Engineer: The target is an 8-oxo-dGTP diphosphatase from Alphaproteobacteria, and the binder is a 78-residue miniprotein.

Target sequence: MKLNIAIGILRKKNSFLITSRPYPKNYHGYWEFPGGKVEKSEFLIEALYREIYEELSLRINLNKVIYFYSYKIKRGKIFYNLNFFLCFDWIGKIKPMEGQKFVWIKKKNFKNYKILKSNSRIILKLISFPHCH

Starting binder: MLSEEELVKKMAKIVMKLLGEKVTPETEKEYKEMMRKNVENLKVVERLLKKGRPAKTRFGNYILIIKNGELKKKEVKQ

Predicted starting complex, target first:
Amino acid sequence: MKLNIAIGILRKKNSFLITSRPYPKNYHGYWEFPGGKVEKSEFLIEALYREIYEELSLRINLNKVIYFYSYKIKRGKIFYNLNFFLCFDWIGKIKPMEGQKFVWIKKKNFKNYKILKSNSRIILKLISFPHCH
Amino acid sequence: MLSEEELVKKMAKIVMKLLGEKVTPETEKEYKEMMRKNVENLKVVERLLKKGRPAKTRFGNYILIIKNGELKKKEVKQ
């Protein structure tokens, strides 16, 4: 069984938004980039918009997103295709709608947080960029 | 008028500069592949802007369109 996941890497200056997984979700207390499952009738970019709006009350500017990276992971019998978008512009103020915490962090500070293992590859890619401190 | 490959090359260079990525043959190839996927996304965005697409829910029919960079629902009258 294969599922597509749309994930937003929201960037503000040199910082990236991560959110915590709230109780009672699996891995509660771990941090991740916001996102979720693509529904049967959605394009990836539609799912991205919907998930960010539902989770954070933000309306991302679809003219200022970049499909950045993708990879597959397996959990049990399910294959997840993770699709990461860089997001540079949105309307609204962050309001966590699912009980999650959030923080804006610089790439050097990712090591200070318990990050879901599924997000480790994209974090390694982001850390490799030399211009952020 | 740019070909799709010329557009991909231009977008890759812009994004690499924006992200501070070092330009090498390996990174340029990687970013061009990403930009090909972005060209497909841009086609989807353009289609949503131009016509929208039908979306059905148990609460009614609507067309998804992009207006001013936002994804909007426009209710389809019967």

How does it sit?

Analyst: All structures and binding outcomes here are computed by a model, with nothing measured. The binder's first two helices cover a target strand carrying I66, Y67 and F68, with salt bridges to target K125 nearby. Its third helix meets target F43 and I45, and its two strands reach target E46, Y49 and L62. Each step alters the running best, which is replaced only by a variant that ranks higher.

Engineer: Take L71N first. Binder L71, on the second strand, rests against target E46, Y49 and L62.

Analyst: Predicted binding is about the same, so the start remains the running best. The pose shifts, and the asparagine only grazes target R59 and I91. Binder I66 and G69 leave target L62, while binder V45 reaches it and binder R58 engages target E54. The gains may offset the losses.

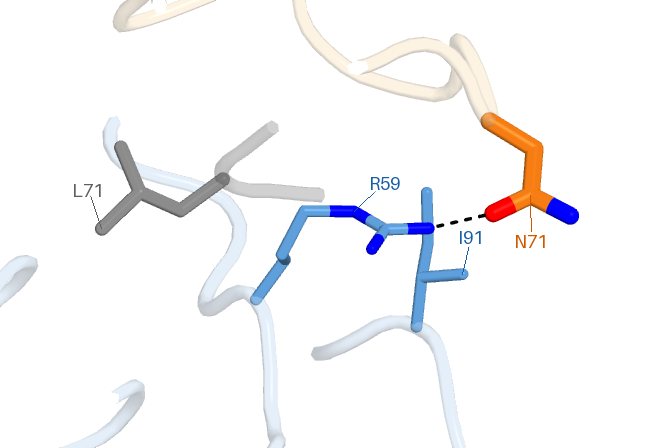
L71N near target R59 and I91, with the old side chain gray, the new one orange and target residues blue. Here and below, any dashes link polar atoms that lie close in one sampled model; the text counts only contacts that most of the models share.

Engineer: What about M35I? That methionine in the binder's second helix just brushes target I66 and Y67.

Analyst: It ranks lower, and the model cannot place the binder reliably. Such light contacts don't explain that, though a branched isoleucine may fit the helix less well than a flexible methionine.

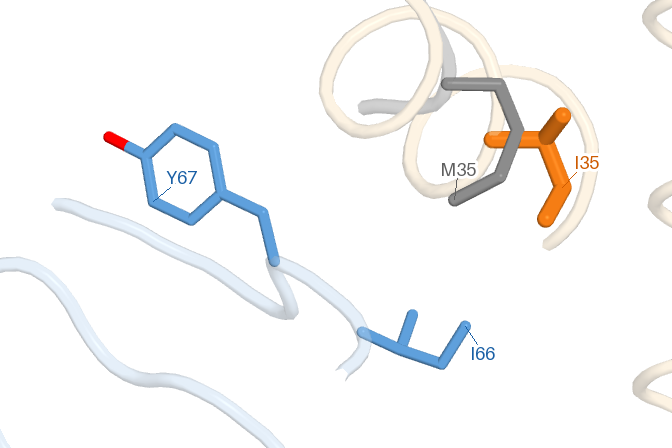
M35I with target I66 and Y67.

Engineer: V44L lengthens a side chain in the binder's third helix that lies against target F43.

Analyst: Computed binding goes down, with no dependable pose. Both residues are hydrophobic, so the likely issue is shape: leucine may crowd an aromatic ring that valine fits beside.

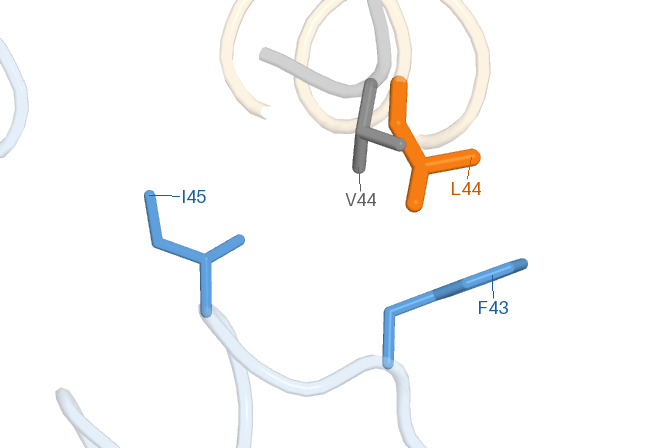
V44L beside target F43 and I45.

Engineer: E21Q and L48P come together. Binder E21, in a loop, forms a salt bridge with target K125 and contacts F129. Binder L48, in the third helix, skims target E46.

Analyst: The pair is predicted to impair binding, and the placement becomes uncertain. Glutamine removes the charge a salt bridge needs, and proline tends to break helices. Either could be responsible.

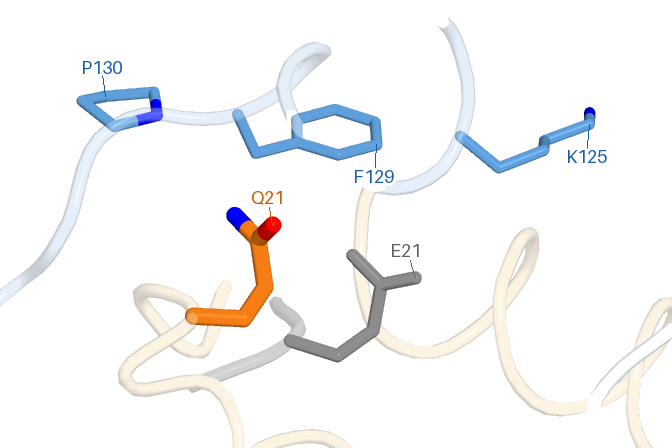
E21Q with target K125, F129 and P130.

Engineer: And L19D? The leucine, in the binder's first helix, sits against target F68 and L86.

Analyst: That comes out behind in the prediction, without a settled pose. Aspartate is short and charged, and burying it against a hydrophobic patch probably costs hydration with little in return.

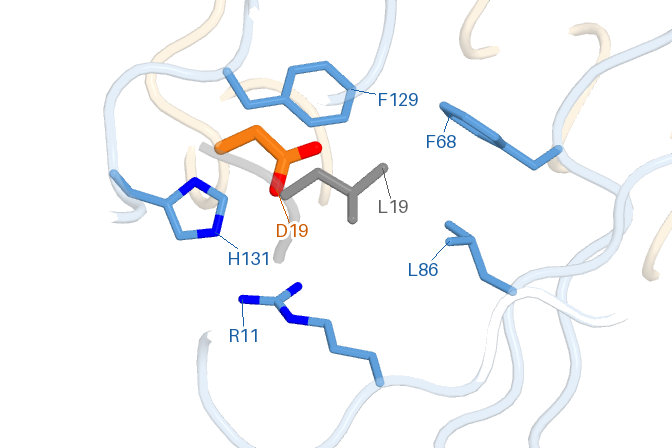
L19D laid onto the earlier pose, with target R11, F68, L86, F129 and H131.

Engineer: Suppose that same leucine changes by L19V, alongside N41S. Binder N41, in the third helix, lightly touches target Y67 and F85.

Analyst: This ranks lower, and no convincing complex emerges. Valine and aspartate are both shorter than leucine, so reach may matter at position 19 as well as hydrophobicity. With N41S also present, that remains tentative.

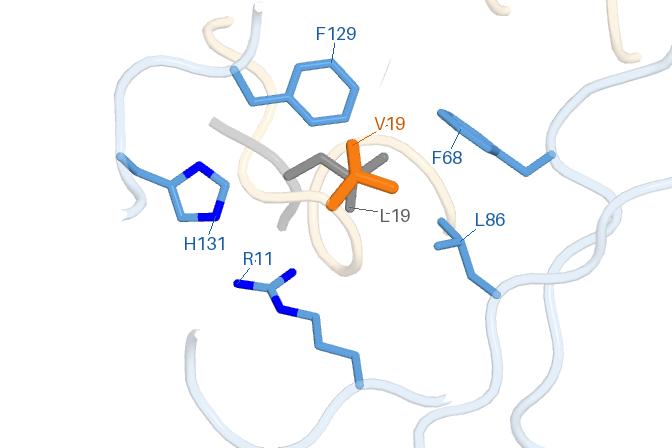
L19V laid onto the earlier pose, with target R11, F68, L86, F129 and H131.

Engineer: G69W sits in the loop between the binder's strands, where the glycine makes a backbone-to-backbone hydrogen bond with target L62.

Analyst: It is predicted to weaken binding, leaving the pose unresolved. Glycine allows backbone angles that other residues resist, so tryptophan may distort the turn or simply lack room.

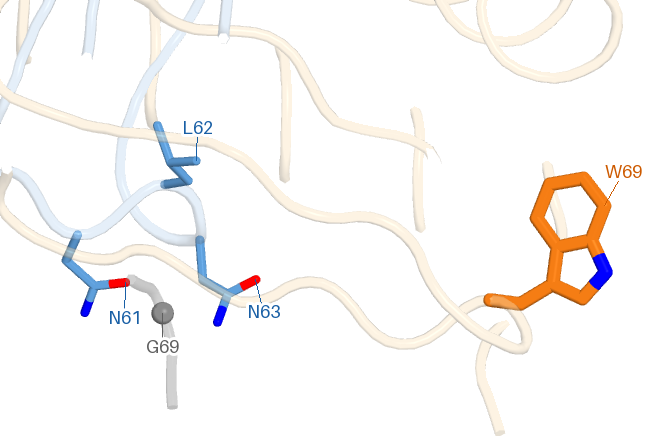
G69W laid onto the earlier pose, with target N61, L62 and N63.

Engineer: How does N38D fare? This binder loop residue contacts target I66 and Y67 and hydrogen-bonds to the backbone of Y67.

Analyst: Computed binding drops, and the model finds no firm placement. The two side chains have nearly the same shape, but asparagine can donate a hydrogen bond and charged aspartate cannot. Losing that donor beside the target strand is a plausible cause.

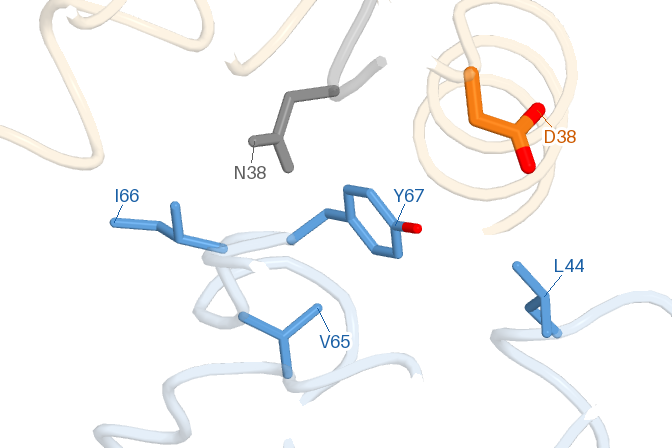
N38D laid onto the earlier pose, with target L44, V65, I66 and Y67.

Engineer: Consider R53H, in a binder loop. The arginine hydrogen-bonds to the backbone of target S41, contacts F43 and forms a salt bridge with E46.

Analyst: The ranking is essentially unchanged, and the running best stays. In a shifted pose, histidine lies against target Y49. Binder V45 and A55 take over target L62 from binder I66 and G69, binder L18 leaves target F88, and binder R58 nears the like charge of target R59. The arginine's contacts appear replaceable.

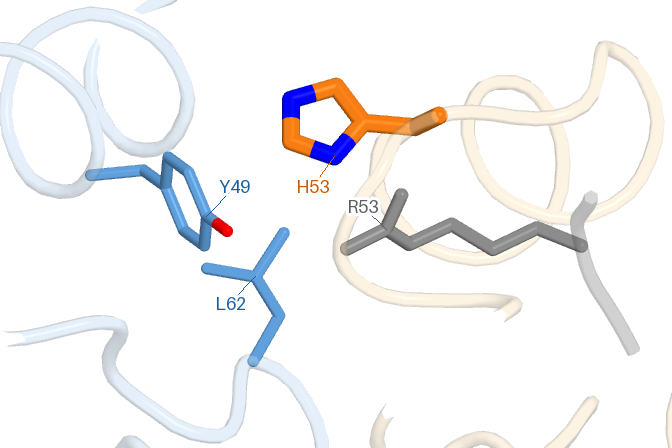
R53H with target Y49 and L62, the old binder laid onto the new pose.

Engineer: V15L is paired with M35L. Binder V15, in the first helix, contacts target I66, while binder M35 brushes target I66 and Y67.

Analyst: Together they rank lower, with no trustworthy pose. Leucine could be too large at 15 or the wrong shape at 35, but their effects can't be separated.

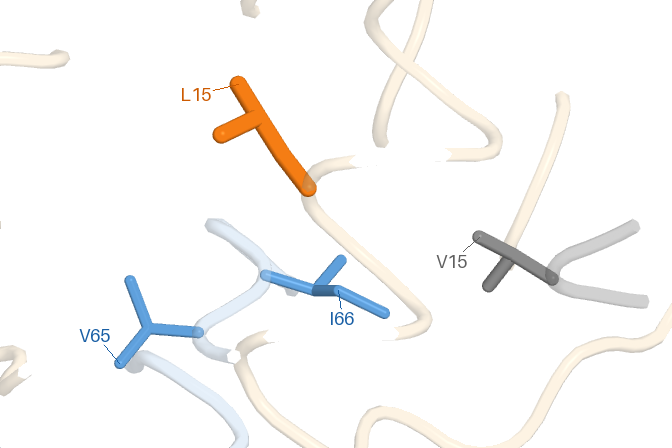
V15L laid onto the earlier pose, with target V65 and I66.

Engineer: What does E30P do? The glutamate, in the binder's second helix, forms a salt bridge with target K125.

Analyst: Predicted binding falls, and the binder's position is left in doubt. Proline removes both the negative charge and a backbone hydrogen-bond donor, so the lost bridge, a disturbed helix or both may contribute.

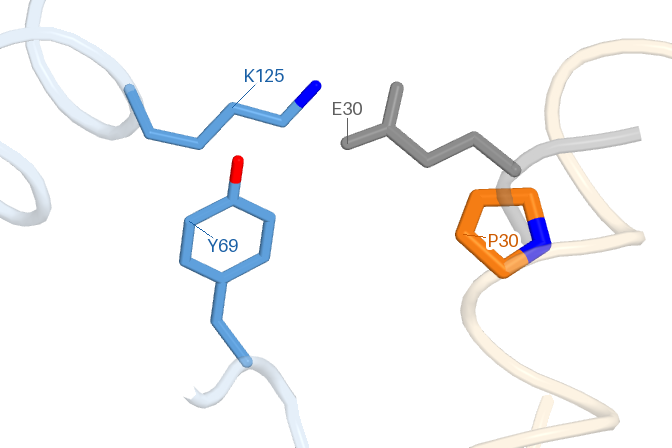
E30P laid onto the earlier pose, with target Y69 and K125.

Engineer: Now V15A with E70W. Binder V15 contacts target I66, and binder E70, on the second strand, lies against target I91.

Analyst: The combination comes out behind in the prediction and gives no reliable pose. Alanine may leave a gap, or tryptophan may crowd its surroundings. This step can't say which.

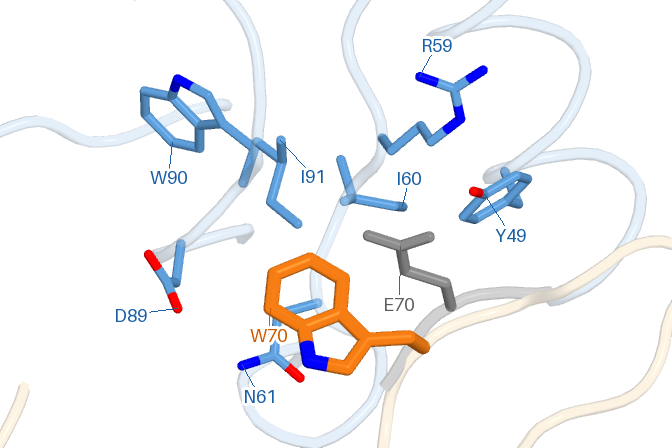
E70W with target Y49, R59, I60, N61, D89, W90 and I91.

Engineer: F59D changes a binder loop residue that has no consistent contact with the target.

Analyst: It ranks far higher and becomes the running best. The aspartate forms a salt bridge with target K40, and the pose shifts. Binder M34 gains target Y67, binder N41 gains target I45, and binder V44 gains target E46, although binder I66 and G69 lose target L62. Replacing an unengaged hydrophobic ring with an acid near a lysine probably helps, but the new seating may matter as much.

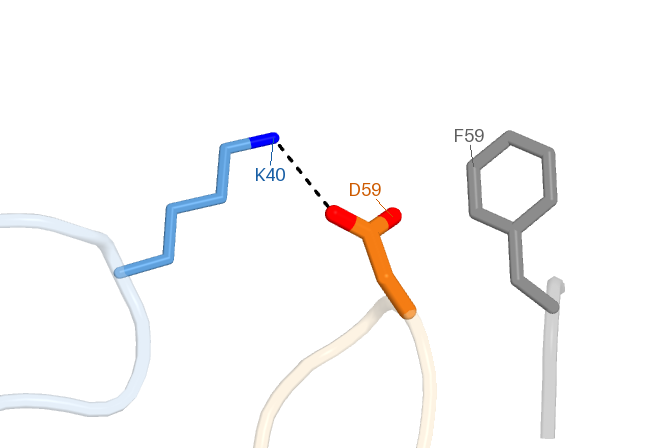
F59D with target K40, the old binder laid onto the new pose.

Engineer: With D59 carried forward, what about E70W alone? Binder E70 now rests against target Y53.

Analyst: Computed binding goes down sharply, and the pose is no longer credible. Here the substitution is isolated, which suggests this strand position accommodates a bulky ring poorly. It doesn't clear V15A, since that step began from a different design.

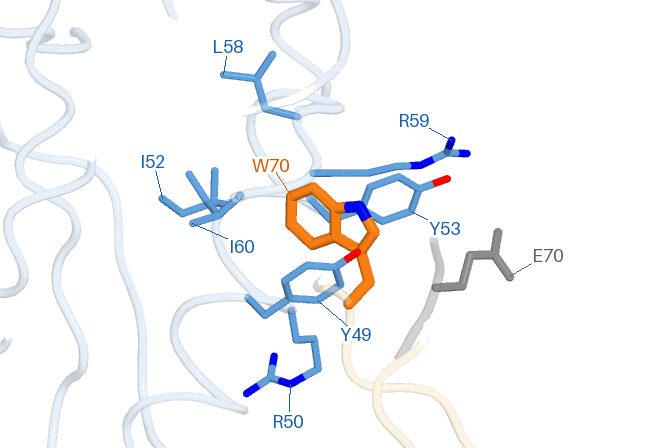
E70W laid onto the earlier pose, with target Y49, R50, I52, Y53, L58, R59 and I60.

Engineer: T57S comes with E70V. Binder T57, in a loop, contacts target S41, and binder E70 still lies against target Y53.

Analyst: The pair is predicted to improve binding, so both join D59 in the running best. Serine only grazes target S41 and F43, and valine target Y49. As the pose shifts, binder V15 gains target F68, binder L18 gains target I66, and binder E30 hydrogen-bonds to target Y69, while binder M34 and K37 lose some contact with the target's aromatic strand residues. Smaller side chains may let the helices settle differently, and valine suits a strand, but neither substitution can be credited alone.

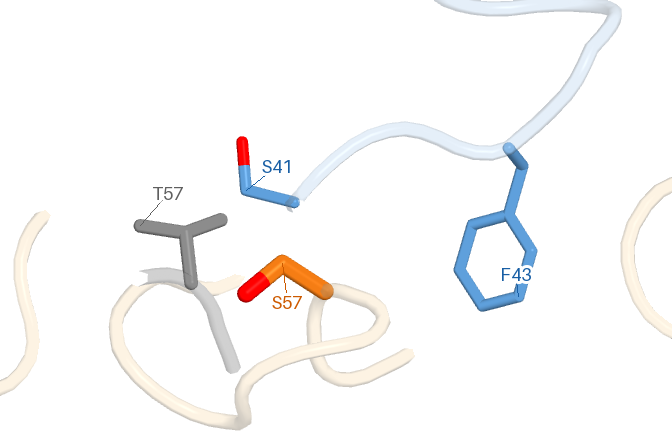
T57S with target S41 and F43, the old binder laid onto the new pose.

Engineer: And Y62Q? In the running best, this tyrosine on the binder's first strand hydrogen-bonds to the backbone of target S41, and both lies against and hydrogen-bonds to target E46.

Analyst: It falls far behind in the prediction, with no secure placement, and is not kept. Glutamine can form hydrogen bonds too, but probably lacks the reach and rigid surface that let tyrosine span both target residues.

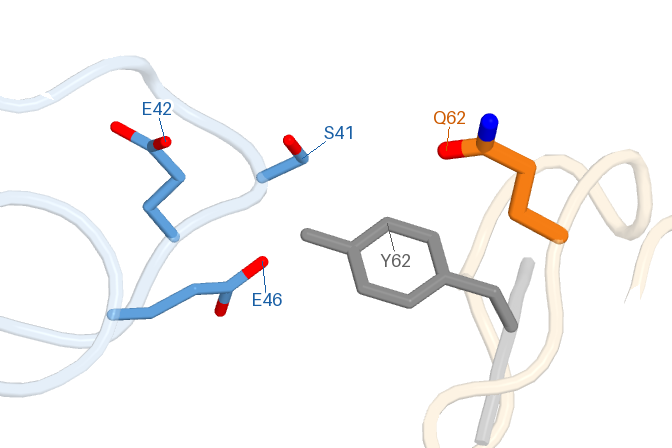
Y62Q laid onto the earlier pose, with target S41, E42 and E46.

Engineer: Which design is best overall?

Analyst: The one carrying T57S, F59D and E70V. It ranks far above the start, with a confidently predicted interface.

Final binder: MLSEEELVKKMAKIVMKLLGEKVTPETEKEYKEMMRKNVENLKVVERLLKKGRPAKSRDGNYILIIKNGVLKKKEVKQ

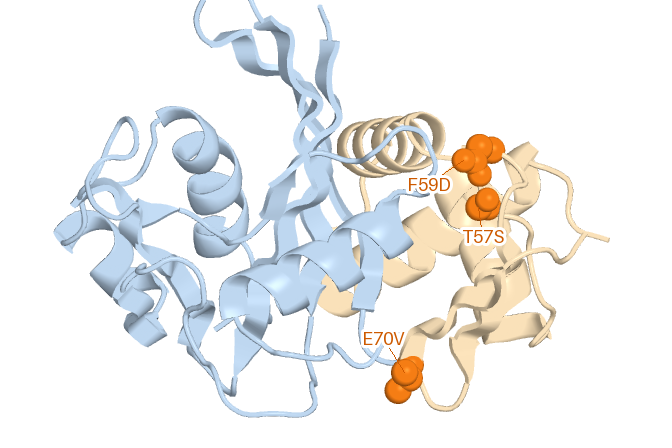
The final complex, with the target pale blue, the binder pale orange and side chains that differ from the start as orange spheres.

Engineer: So what does this target want from a binder?

Analyst: The predictions favor hydrophobic side chains over target I66, Y67 and F68, supplied by binder M11, V15, L18, L19 and M35. Beside them, they favor a neutral amide at binder 38, hydrogen-bonding to target Y67 and N83, and acids at binder 21 and 30 facing target K125.

At the other end, they favor a compact valine at binder 44 against target F43, tyrosine at binder 62 spanning target S41 and E46, and glycine at binder 69 for backbone pairing with target L62. Aspartate is preferred to phenylalanine at binder 59, although in the final pose it contacts target S41 and no longer bridges to K40. Binder 53 and 71 look more forgiving, at least in the starting design.

They disfavor a negative charge at binder 19 or 38, proline in the contacting helices, and tryptophan at binder 69 or 70. Even conservative swaps at binder 35 and 44 lower computed binding, so shape deserves as much care as hydrophobicity.